Client: Which surface of the target does this antibody Fv cover? The target is a HIRAN domain-containing protein from Anthozoa, possibly just one domain of it.

Target sequence: MFEMYIEATVRGYHAYLDDASVRIGEILACEMELDNSHDKYAVAIKNQDGNLVGHVPKELSRLFHKFLDDFGELEAECIGNRLNAGKGKGVEIPVDYRLVGNDVYLGKLKRKLSKKDFADDINMSKIQRIIES

Starting design: VH: DVQLQESGPSLVKPSQTLSLTCSVTGDSLTNYSISWIRKFPGNRLEYMGYVSHFGLTYYNPSLKSRISITRDTSKNQYYLDLNSVTTEDTATYYCANFGGVYWGQGTLVTVSA VL: DIVLTQSPATLSVTPGNSVSLSCRASQSVGRNLHWYQQKSHESPRLLIKYAETSLSGIPSRFRGRGRGTRFRLSINSVETEDFGMYFCQQRYDSNRTFGGGTKLEIK

Modelled complex:
Amino acid sequence: MFEMYIEATVRGYHAYLDDASVRIGEILACEMELDNSHDKYAVAIKNQDGNLVGHVPKELSRLFHKFLDDFGELEAECIGNRLNAGKGKGVEIPVDYRLVGNDVYLGKLKRKLSKKDFADDINMSKIQRIIES
Amino acid sequence: DVQLQESGPSLVKPSQTLSLTCSVTGDSLTNYSISWIRKFPGNRLEYMGYVSHFGLTYYNPSLKSRISITRDTSKNQYYLDLNSVTTEDTATYYCANFGGVYWGQGTLVTVSA
Amino acid sequence: DIVLTQSPATLSVTPGNSVSLSCRASQSVGRNLHWYQQKSHESPRLLIKYAETSLSGIPSRFRGRGRGTRFRLSINSVETEDFGMYFCQQRYDSNRTFGGGTKLEIK
Repeated sequence: MFEMYIEATVRGYHAYLDDASVRIGEILACEMELDNSHDKYAVAIKNQDGNLVGHVPKELSRLFHKFLDDFGELEAECIGNRLNAGKGKGVEIPVDYRLVGNDVYLGKLKRKLSKKDFADDINMSKIQRIIES
Repeated sequence: DVQLQESGPSLVKPSQTLSLTCSVTGDSLTNYSISWIRKFPGNRLEYMGYVSHFGLTYYNPSLKSRISITRDTSKNQYYLDLNSVTTEDTATYYCANFGGVYWGQGTLVTVSA
Repeated sequence: DIVLTQSPATLSVTPGNSVSLSCRASQSVGRNLHWYQQKSHESPRLLIKYAETSLSGIPSRFRGRGRGTRFRLSINSVETEDFGMYFCQQRYDSNRTFGGGTKLEIK
């Protein structure tokens, strides 16, 4: 079993009223939003209370959605206060996305992301073996 | 107001197991990912490993034969066990959340005969 | 293991002057580098995450930059509360190694 981390954001936070529901260190659930008529690859982000707090950025969403659909594990950890970078993306939550799966799949995913125009806006860790304690 | 606090013995004899607890209080969150870090005399920091909120672990290769990091989700407590200690394990031990924003105050553990 | 080499080991400075602390990685870590401050008898304090991003509440005189193998922490107009130890930490590898530290002390 292997993991990697991708530093990115949760988008759309300003559309959700409960700012106090996302704290630094909080683990956020990442779920395929299968009933989203506007984006069939949407990945919803939910806090520990089950409340929607945003979505995976559209640039990542298709690859993350496919990863989940292929039985990958995905979560996000809040790593800082909410921010607005002034790039028209609204208020975002800085997170580390944690991907757990096999090393071949994670390797392919990492290579695909490295070729994207936005690759400089994200930061990816080494793919690392992990063990169940 | 999240607070992390290390607890456990301040003195351990060589060859014994060092056992520490990290308690997380002041917050309703129950599932943290927690790292253990130690600081040796002379200001050298060593990352020991972490446990994720799923219970998955990573251990520093230099420690992997001796270390266990575990958790009790019902108590919001995280545990460090380090087996077969020597005087070289004398250090201040910290727990921290995975992102490194919240740290405990640290606890000095001396390994001495 | 990824080895982080910090230089200088000790930096003596008069308050009001500016300094730059160096961290070199033995292999590329991208931007996966954090900077910590640790004052005597205190826990480490995260100043800069991912090479260049300050945490909320960190004074603007602290600025990180770098990518790959070479990183710097700048402190413009050092204040008396800034004296202490500074550590870089890489987070590219799960063995999240630290540099040996730079001691910032009053001249």

Consultant: It covers a set of strands rich in acidic residues, the adjoining loops and the C-terminal tail. Every structure and binding effect I describe is computed, not measured. H: marks the heavy chain and L: the light, each numbered sequentially, and target residues have no prefix.

The heavy chain reaches from the stretch between Arg23 and Ile27, across the strands, to the tail around Ile131. The light chain meets Glu7, Asp96 and the segment from Asp120 to Gln128. Each trial is compared with the template, meaning the best design so far.

Client: What does H:His53→Arg do in the first trial?

Consultant: It is predicted to destabilize the complex severely. The histidine rests against Ile27 and Glu75 and hydrogen-bonds to the latter, whereas the arginine variant has no reliable pose. A nearby glutamate might seem to invite arginine, but the site may need a more compact side chain. The template is unchanged.

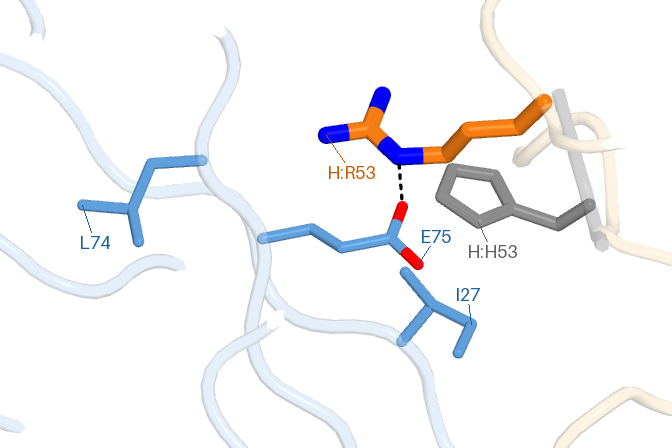
H:His53→Arg near Ile27, Leu74 and Glu75, with the old side chain gray, the new one orange and target residues blue. The close-ups each come from a single predicted structure, whose polar contacts are dashed; some don't hold up in repeat predictions, and the text doesn't count them.

Client: What about H:Tyr32→Val/H:Tyr50→His?

Consultant: The pair is computed to be favorable and becomes the template. In CDR-H1, tyrosine lies against Gly25, while valine only grazes Gly25 and Ile27. In CDR-H2, histidine keeps the tyrosine's hydrogen bond to Glu3 with a smaller ring. Packing on Arg23, Glu75 and Glu77 is lost elsewhere, so the contacts do not explain the gain, and neither mutation can be credited alone.

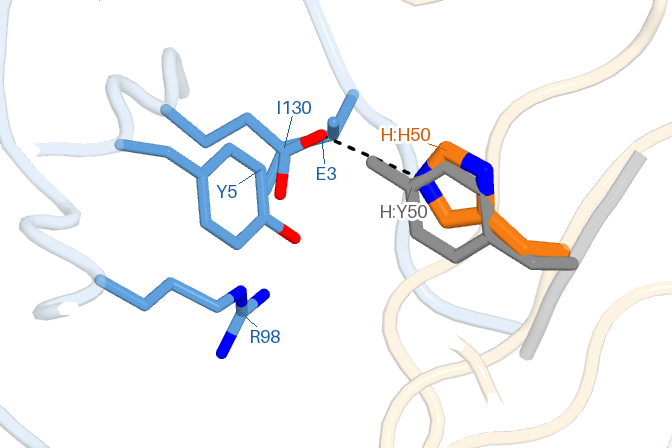
H:Tyr50→His with Glu3, Tyr5, Arg98 and Ile130.

Client: How does H:Leu29→Ile/L:Tyr50→Phe fare?

Consultant: Binding is predicted to diminish sharply, and no dependable pose emerges, so both are dropped. In the template, H:Leu29 touches Glu26, while L:Tyr50, in CDR-L2, lies against Glu7 and Asn123 and hydrogen-bonds to Asp96. Phenylalanine lacks the hydroxyl for that bond, a plausible cause, though isoleucine's branching near the backbone could also matter.

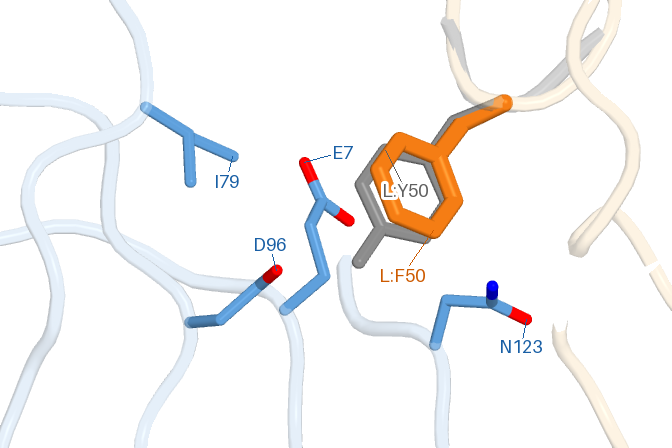
L:Tyr50→Phe overlaid on the template's pose, with Glu7, Ile79, Asp96 and Asn123.

Client: And L:Tyr50→Asp on its own?

Consultant: That is computed to be highly unfavorable, again without a trustworthy pose. Aspartate gives up both the ring that lies on Glu7 and Asn123 and the hydroxyl that reaches Asp96. It also brings negative charge toward two acidic residues, which probably compounds the loss. The tyrosine stays.

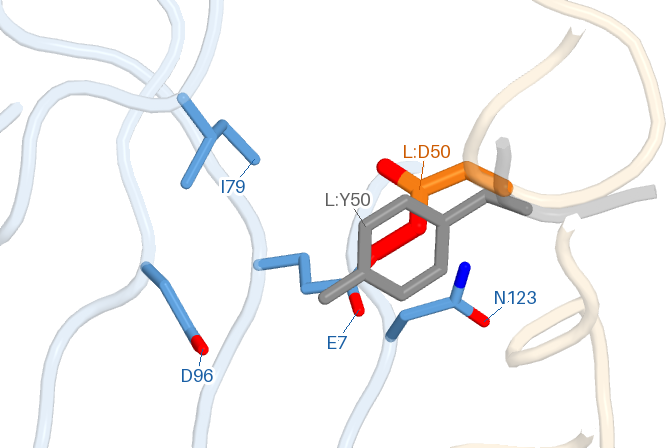
L:Tyr50→Asp with Glu7, Ile79, Asp96 and Asn123.

Client: What happens with L:Arg91→Tyr/L:Ser94→Phe in CDR-L3?

Consultant: Together they are predicted to destabilize the complex greatly and are set aside. The arginine only brushes Ser125, and the serine sits against Gln128. The variant cannot be placed with confidence. Two new aromatic rings may crowd the target's tail or reshape the binder's loop, but their effects cannot be separated.

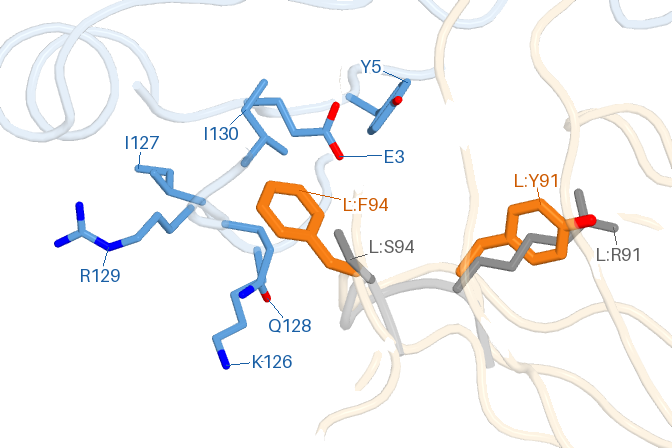
L:Arg91→Tyr/L:Ser94→Phe overlaid on the template's pose, with Glu3, Tyr5 and Lys126 through Ile130.

Client: What does H:Ser28→Thr change?

Consultant: Predicted binding is about the same. Threonine keeps the serine's backbone hydrogen bond to Gln48 and adds a bond to Arg23. Polar groups at the edge of an interface can bond with water instead, which may be why the addition counts for little. The template keeps serine.

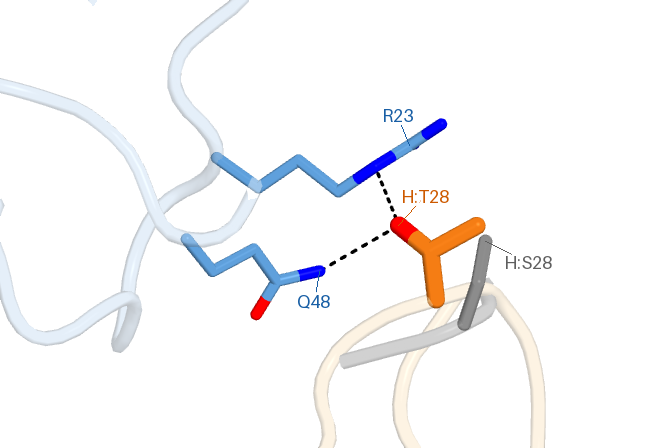
H:Ser28→Thr with Arg23 and Gln48.

Client: How about H:Leu56→Trp/L:Leu55→Val?

Consultant: This pair is predicted to boost binding and is carried forward. H:Leu56, in CDR-H2, nestles among Met1, Val100, Ile130 and Glu132. Tryptophan keeps those neighbors, extends to Ile131 and Glu73, and hydrogen-bonds to Glu73. A broad ring with an NH donor suits a nonpolar patch edged by acid.

H:Asn31 also gains a backbone bond with Ile27 and packing on Ile27 and Gln48. Neither residue at L:55 makes lasting target contact, so tryptophan is the likelier contributor, although no trial isolates it.

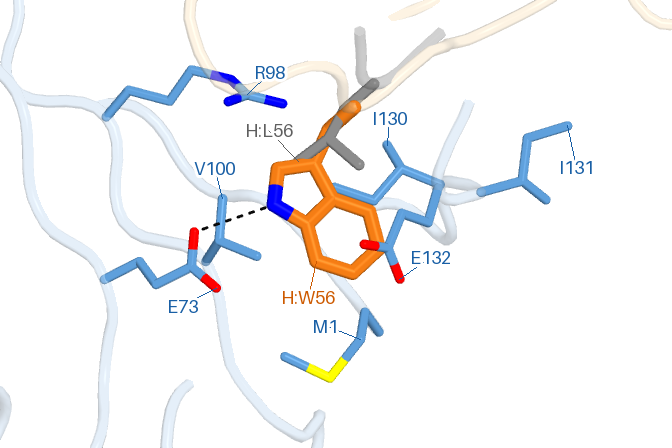
H:Leu56→Trp with Met1, Glu73, Arg98, Val100, Ile130, Ile131 and Glu132.

Client: What is the outcome for H:Leu29→Thr/H:Tyr58→Leu?

Consultant: It is computed to be strongly unfavorable, and neither is kept. H:Thr29 trades the leucine's packing on Glu26 for a backbone bond to Gln48, while H:Leu58 still touches Gln128 as the tyrosine does. Some packing appears elsewhere, but H:Asp27 loses its backbone bond to Arg23, and H:Ser28 and H:Thr30 lose theirs to Gln48. That suggests an unsettled CDR-H1, though the missing aromatic ring at H:58 may matter too.

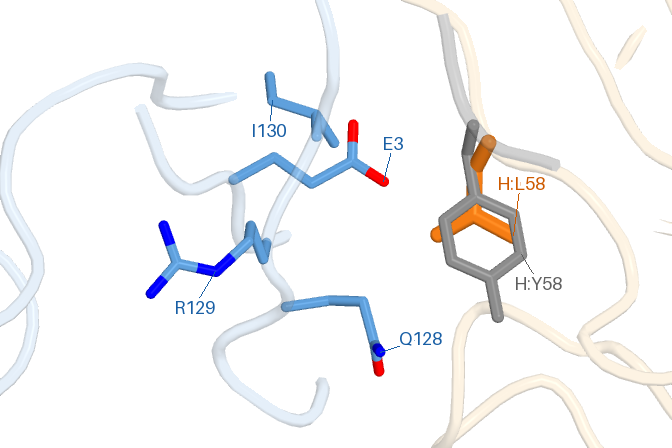
H:Tyr58→Leu with Glu3, Gln128, Arg129 and Ile130.

Client: What does L:Ser56→Pro do in CDR-L2?

Consultant: It is computed to be neutral. Serine hydrogen-bonds to Asn81, whereas proline simply rests against it, so that bond looks dispensable. Serine remains.

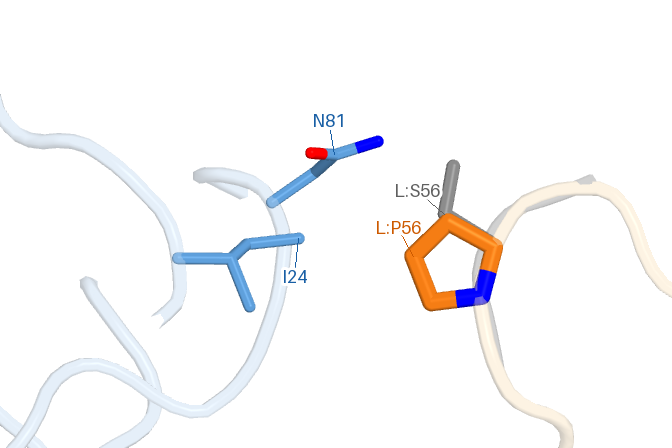
L:Ser56→Pro with Ile24 and Asn81.

Client: And L:Ser56→Asn?

Consultant: The predicted stability of the complex hardly moves. Asparagine both hydrogen-bonds to Asn81 and leans on it, yet does no better than serine or proline. The position appears tolerant, and the template stands.

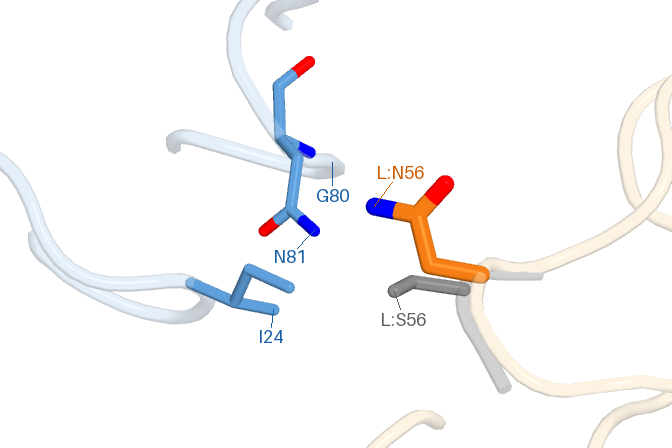
L:Ser56→Asn with Ile24, Gly80 and Asn81.

Client: How does H:Asp27→Thr compare?

Consultant: It leaves predicted binding essentially level and is not adopted. The template's aspartate bonds to Arg23 through its backbone. Threonine also hydrogen-bonds to Arg23, while H:Asn31 loses its packing on Gln48. A negative charge here seems unnecessary, despite the neighboring arginine.

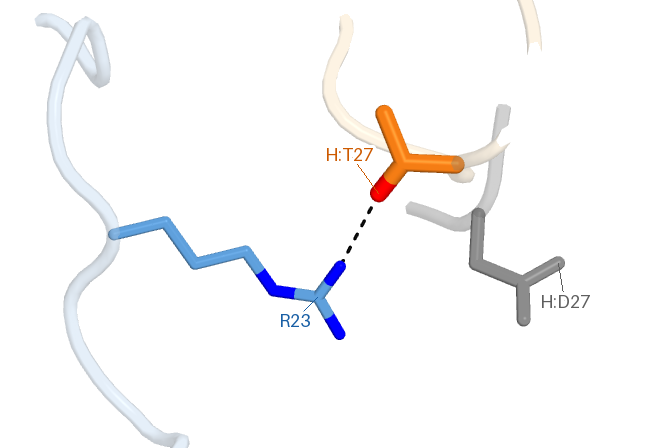
H:Asp27→Thr with Arg23.

Client: What follows from H:Leu29→Tyr?

Consultant: No appreciable change is predicted, so leucine stays. Tyrosine lies against Arg23 instead of Glu26, and L:Tyr50 picks up contact with Asn123. Meanwhile H:Asp27 and H:Thr30 lose backbone bonds to Arg23 and Gln48, and H:Asn31 stops packing on Ile27. Some of these bonds also vanish with H:Leu29→Thr/H:Tyr58→Leu, so their loss alone probably does not explain that trial.

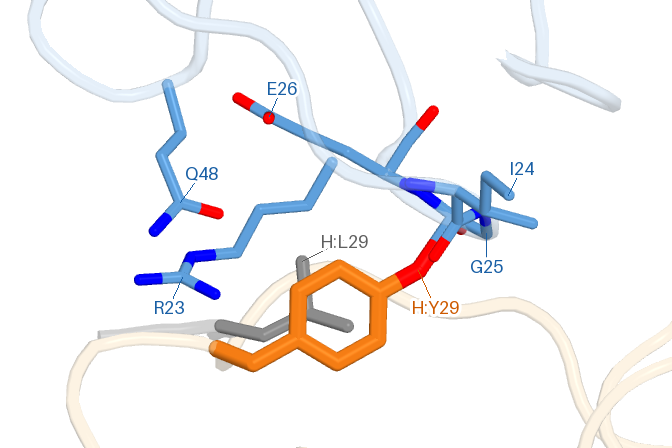
H:Leu29→Tyr with Arg23 through Glu26 and Gln48.

Client: What about H:Gly55→Ala/H:Tyr102→Phe?

Consultant: The combination is computed to make little difference and is not retained. Alanine preserves the glycine's backbone pairing with Ser133. In CDR-H3, phenylalanine still rests on Ile24 but loses the hydrogen bond to its backbone, and L:Tyr50 gains contact with Asn123. The ring at H:102 may matter more than its hydroxyl, unless the changes offset each other.

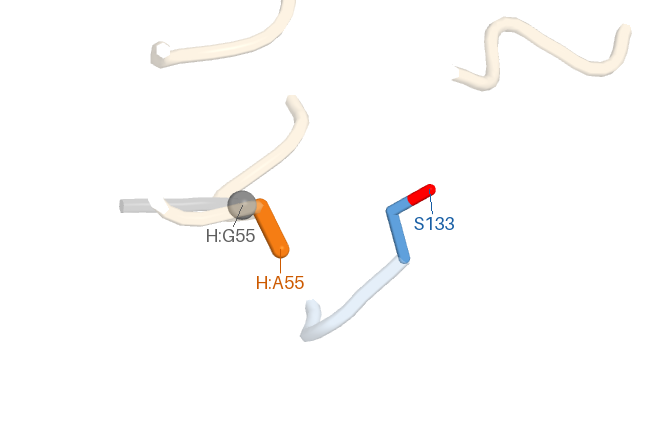
H:Gly55→Ala with Ser133.

Client: What does H:Asn31→Arg do?

Consultant: It is predicted to stabilize the complex and gives a new template. Arginine keeps the asparagine's backbone bonds with Ile27 and Gln48 and its packing on Gln48. Packing on Ile27 disappears, as does the contact of L:Tyr50 with Ile79. The gain belongs to this mutation, but the contacts do not account for it. Positive charge may suit the generally acidic surface, although no salt bridge from this arginine appears.

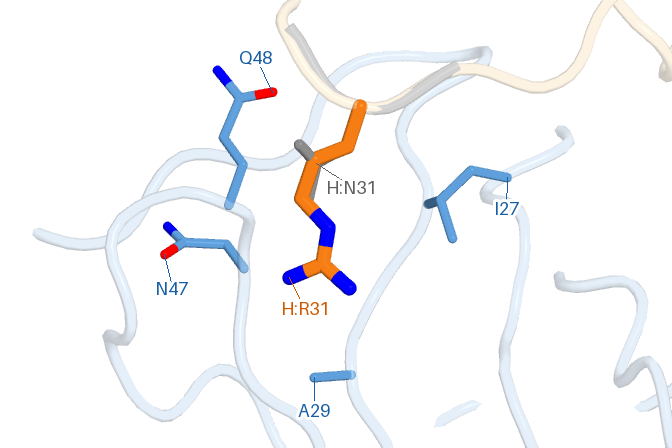
H:Asn31→Arg with Ile27, Ala29, Asn47 and Gln48.

Client: How does L:Ser56→Asn fare on this template?

Consultant: Once more it is computed to be neutral. Asparagine keeps the hydrogen bond to Asn81 and adds packing against it, as before, and serine is retained.

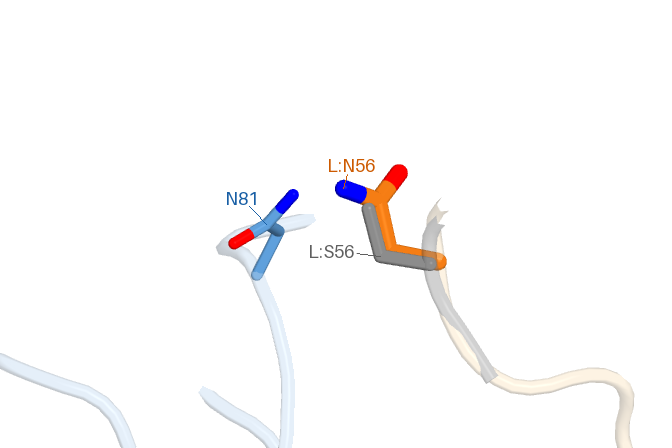
L:Ser56→Asn with Asn81.

Client: And H:Gly99→Asp/L:Tyr50→Arg?

Consultant: These are predicted to diminish binding drastically, leaving no credible pose, and are discarded. H:Gly99, in CDR-H3, bonds through its backbone to Glu77, where aspartate would add bulk and like charge. Arginine could in principle pair with Glu7 or Asp96, but it removes the tyrosine ring that lies against both and the hydroxyl that bonds to Asp96. Either mutation could be responsible.

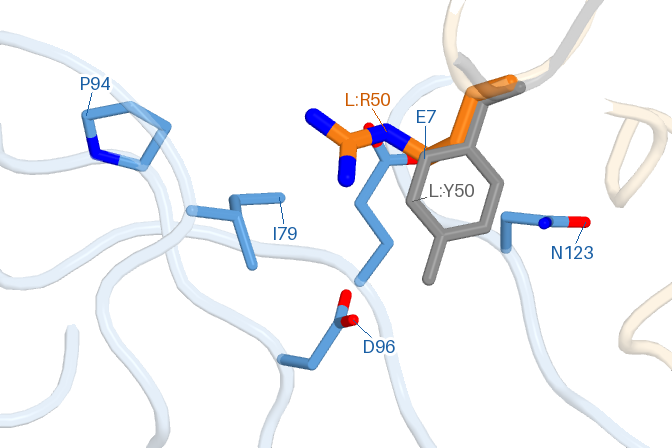
L:Tyr50→Arg overlaid on the template's pose, with Glu7, Ile79, Pro94, Asp96 and Asn123.

Client: Which design is best overall?

Consultant: The one carrying H:Asn31→Arg/H:Tyr32→Val/H:Tyr50→His/H:Leu56→Trp/L:Leu55→Val. It is predicted to bind far better than the starting design, with a confidently modelled interface.

Final design: VH: DVQLQESGPSLVKPSQTLSLTCSVTGDSLTRVSISWIRKFPGNRLEYMGHVSHFGWTYYNPSLKSRISITRDTSKNQYYLDLNSVTTEDTATYYCANFGGVYWGQGTLVTVSA VL: DIVLTQSPATLSVTPGNSVSLSCRASQSVGRNLHWYQQKSHESPRLLIKYAETSVSGIPSRFRGRGRGTRFRLSINSVETEDFGMYFCQQRYDSNRTFGGGTKLEIK

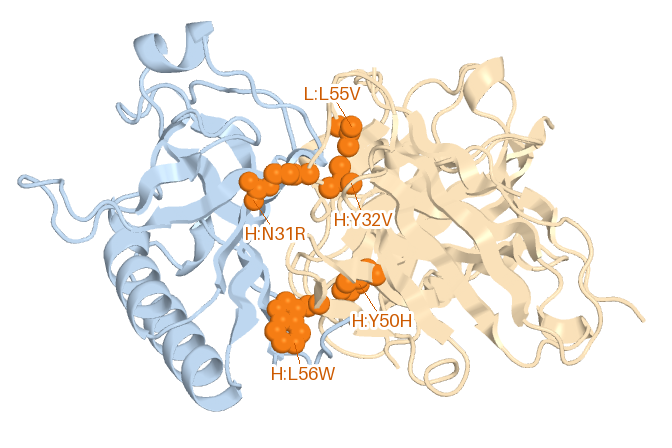
The final complex, with the target pale blue, the binder pale orange and side chains that differ from the start as orange spheres.

Client: So what does this target want from a binder?

Consultant: The predictions favor tyrosine at L:50, offering a ring and a hydroxyl to the Glu7 and Asp96 site, and compact histidine at H:53 against Ile27. They favor arginine at H:31, whose backbone pairs with Ile27. They also support tryptophan at H:56, covering the nonpolar patch and bonding to Glu73, and histidine at H:50 facing Glu3, with small H:Val32 nearby. Those three arrive in paired mutations, so their individual worth is uncertain.

The modelled interface also rests on backbone pairing, from H:Gly55 and H:Thr57 to Ser133 and Ile131 and from L:Tyr92 to Lys126. L:Asp93 adds a salt bridge to Lys126, and aromatic rings at H:98 and H:102 cover Tyr5 and Ile24. Small polar residues at H:27, H:28 and L:56 can vary with little predicted effect.

The predictions argue most directly against arginine at H:53 and aspartate at L:50. On evidence from pairs, they also discourage other replacements of L:Tyr50, aspartate at H:99, aromatic rings at both L:91 and L:94, and threonine at H:29 combined with leucine at H:58.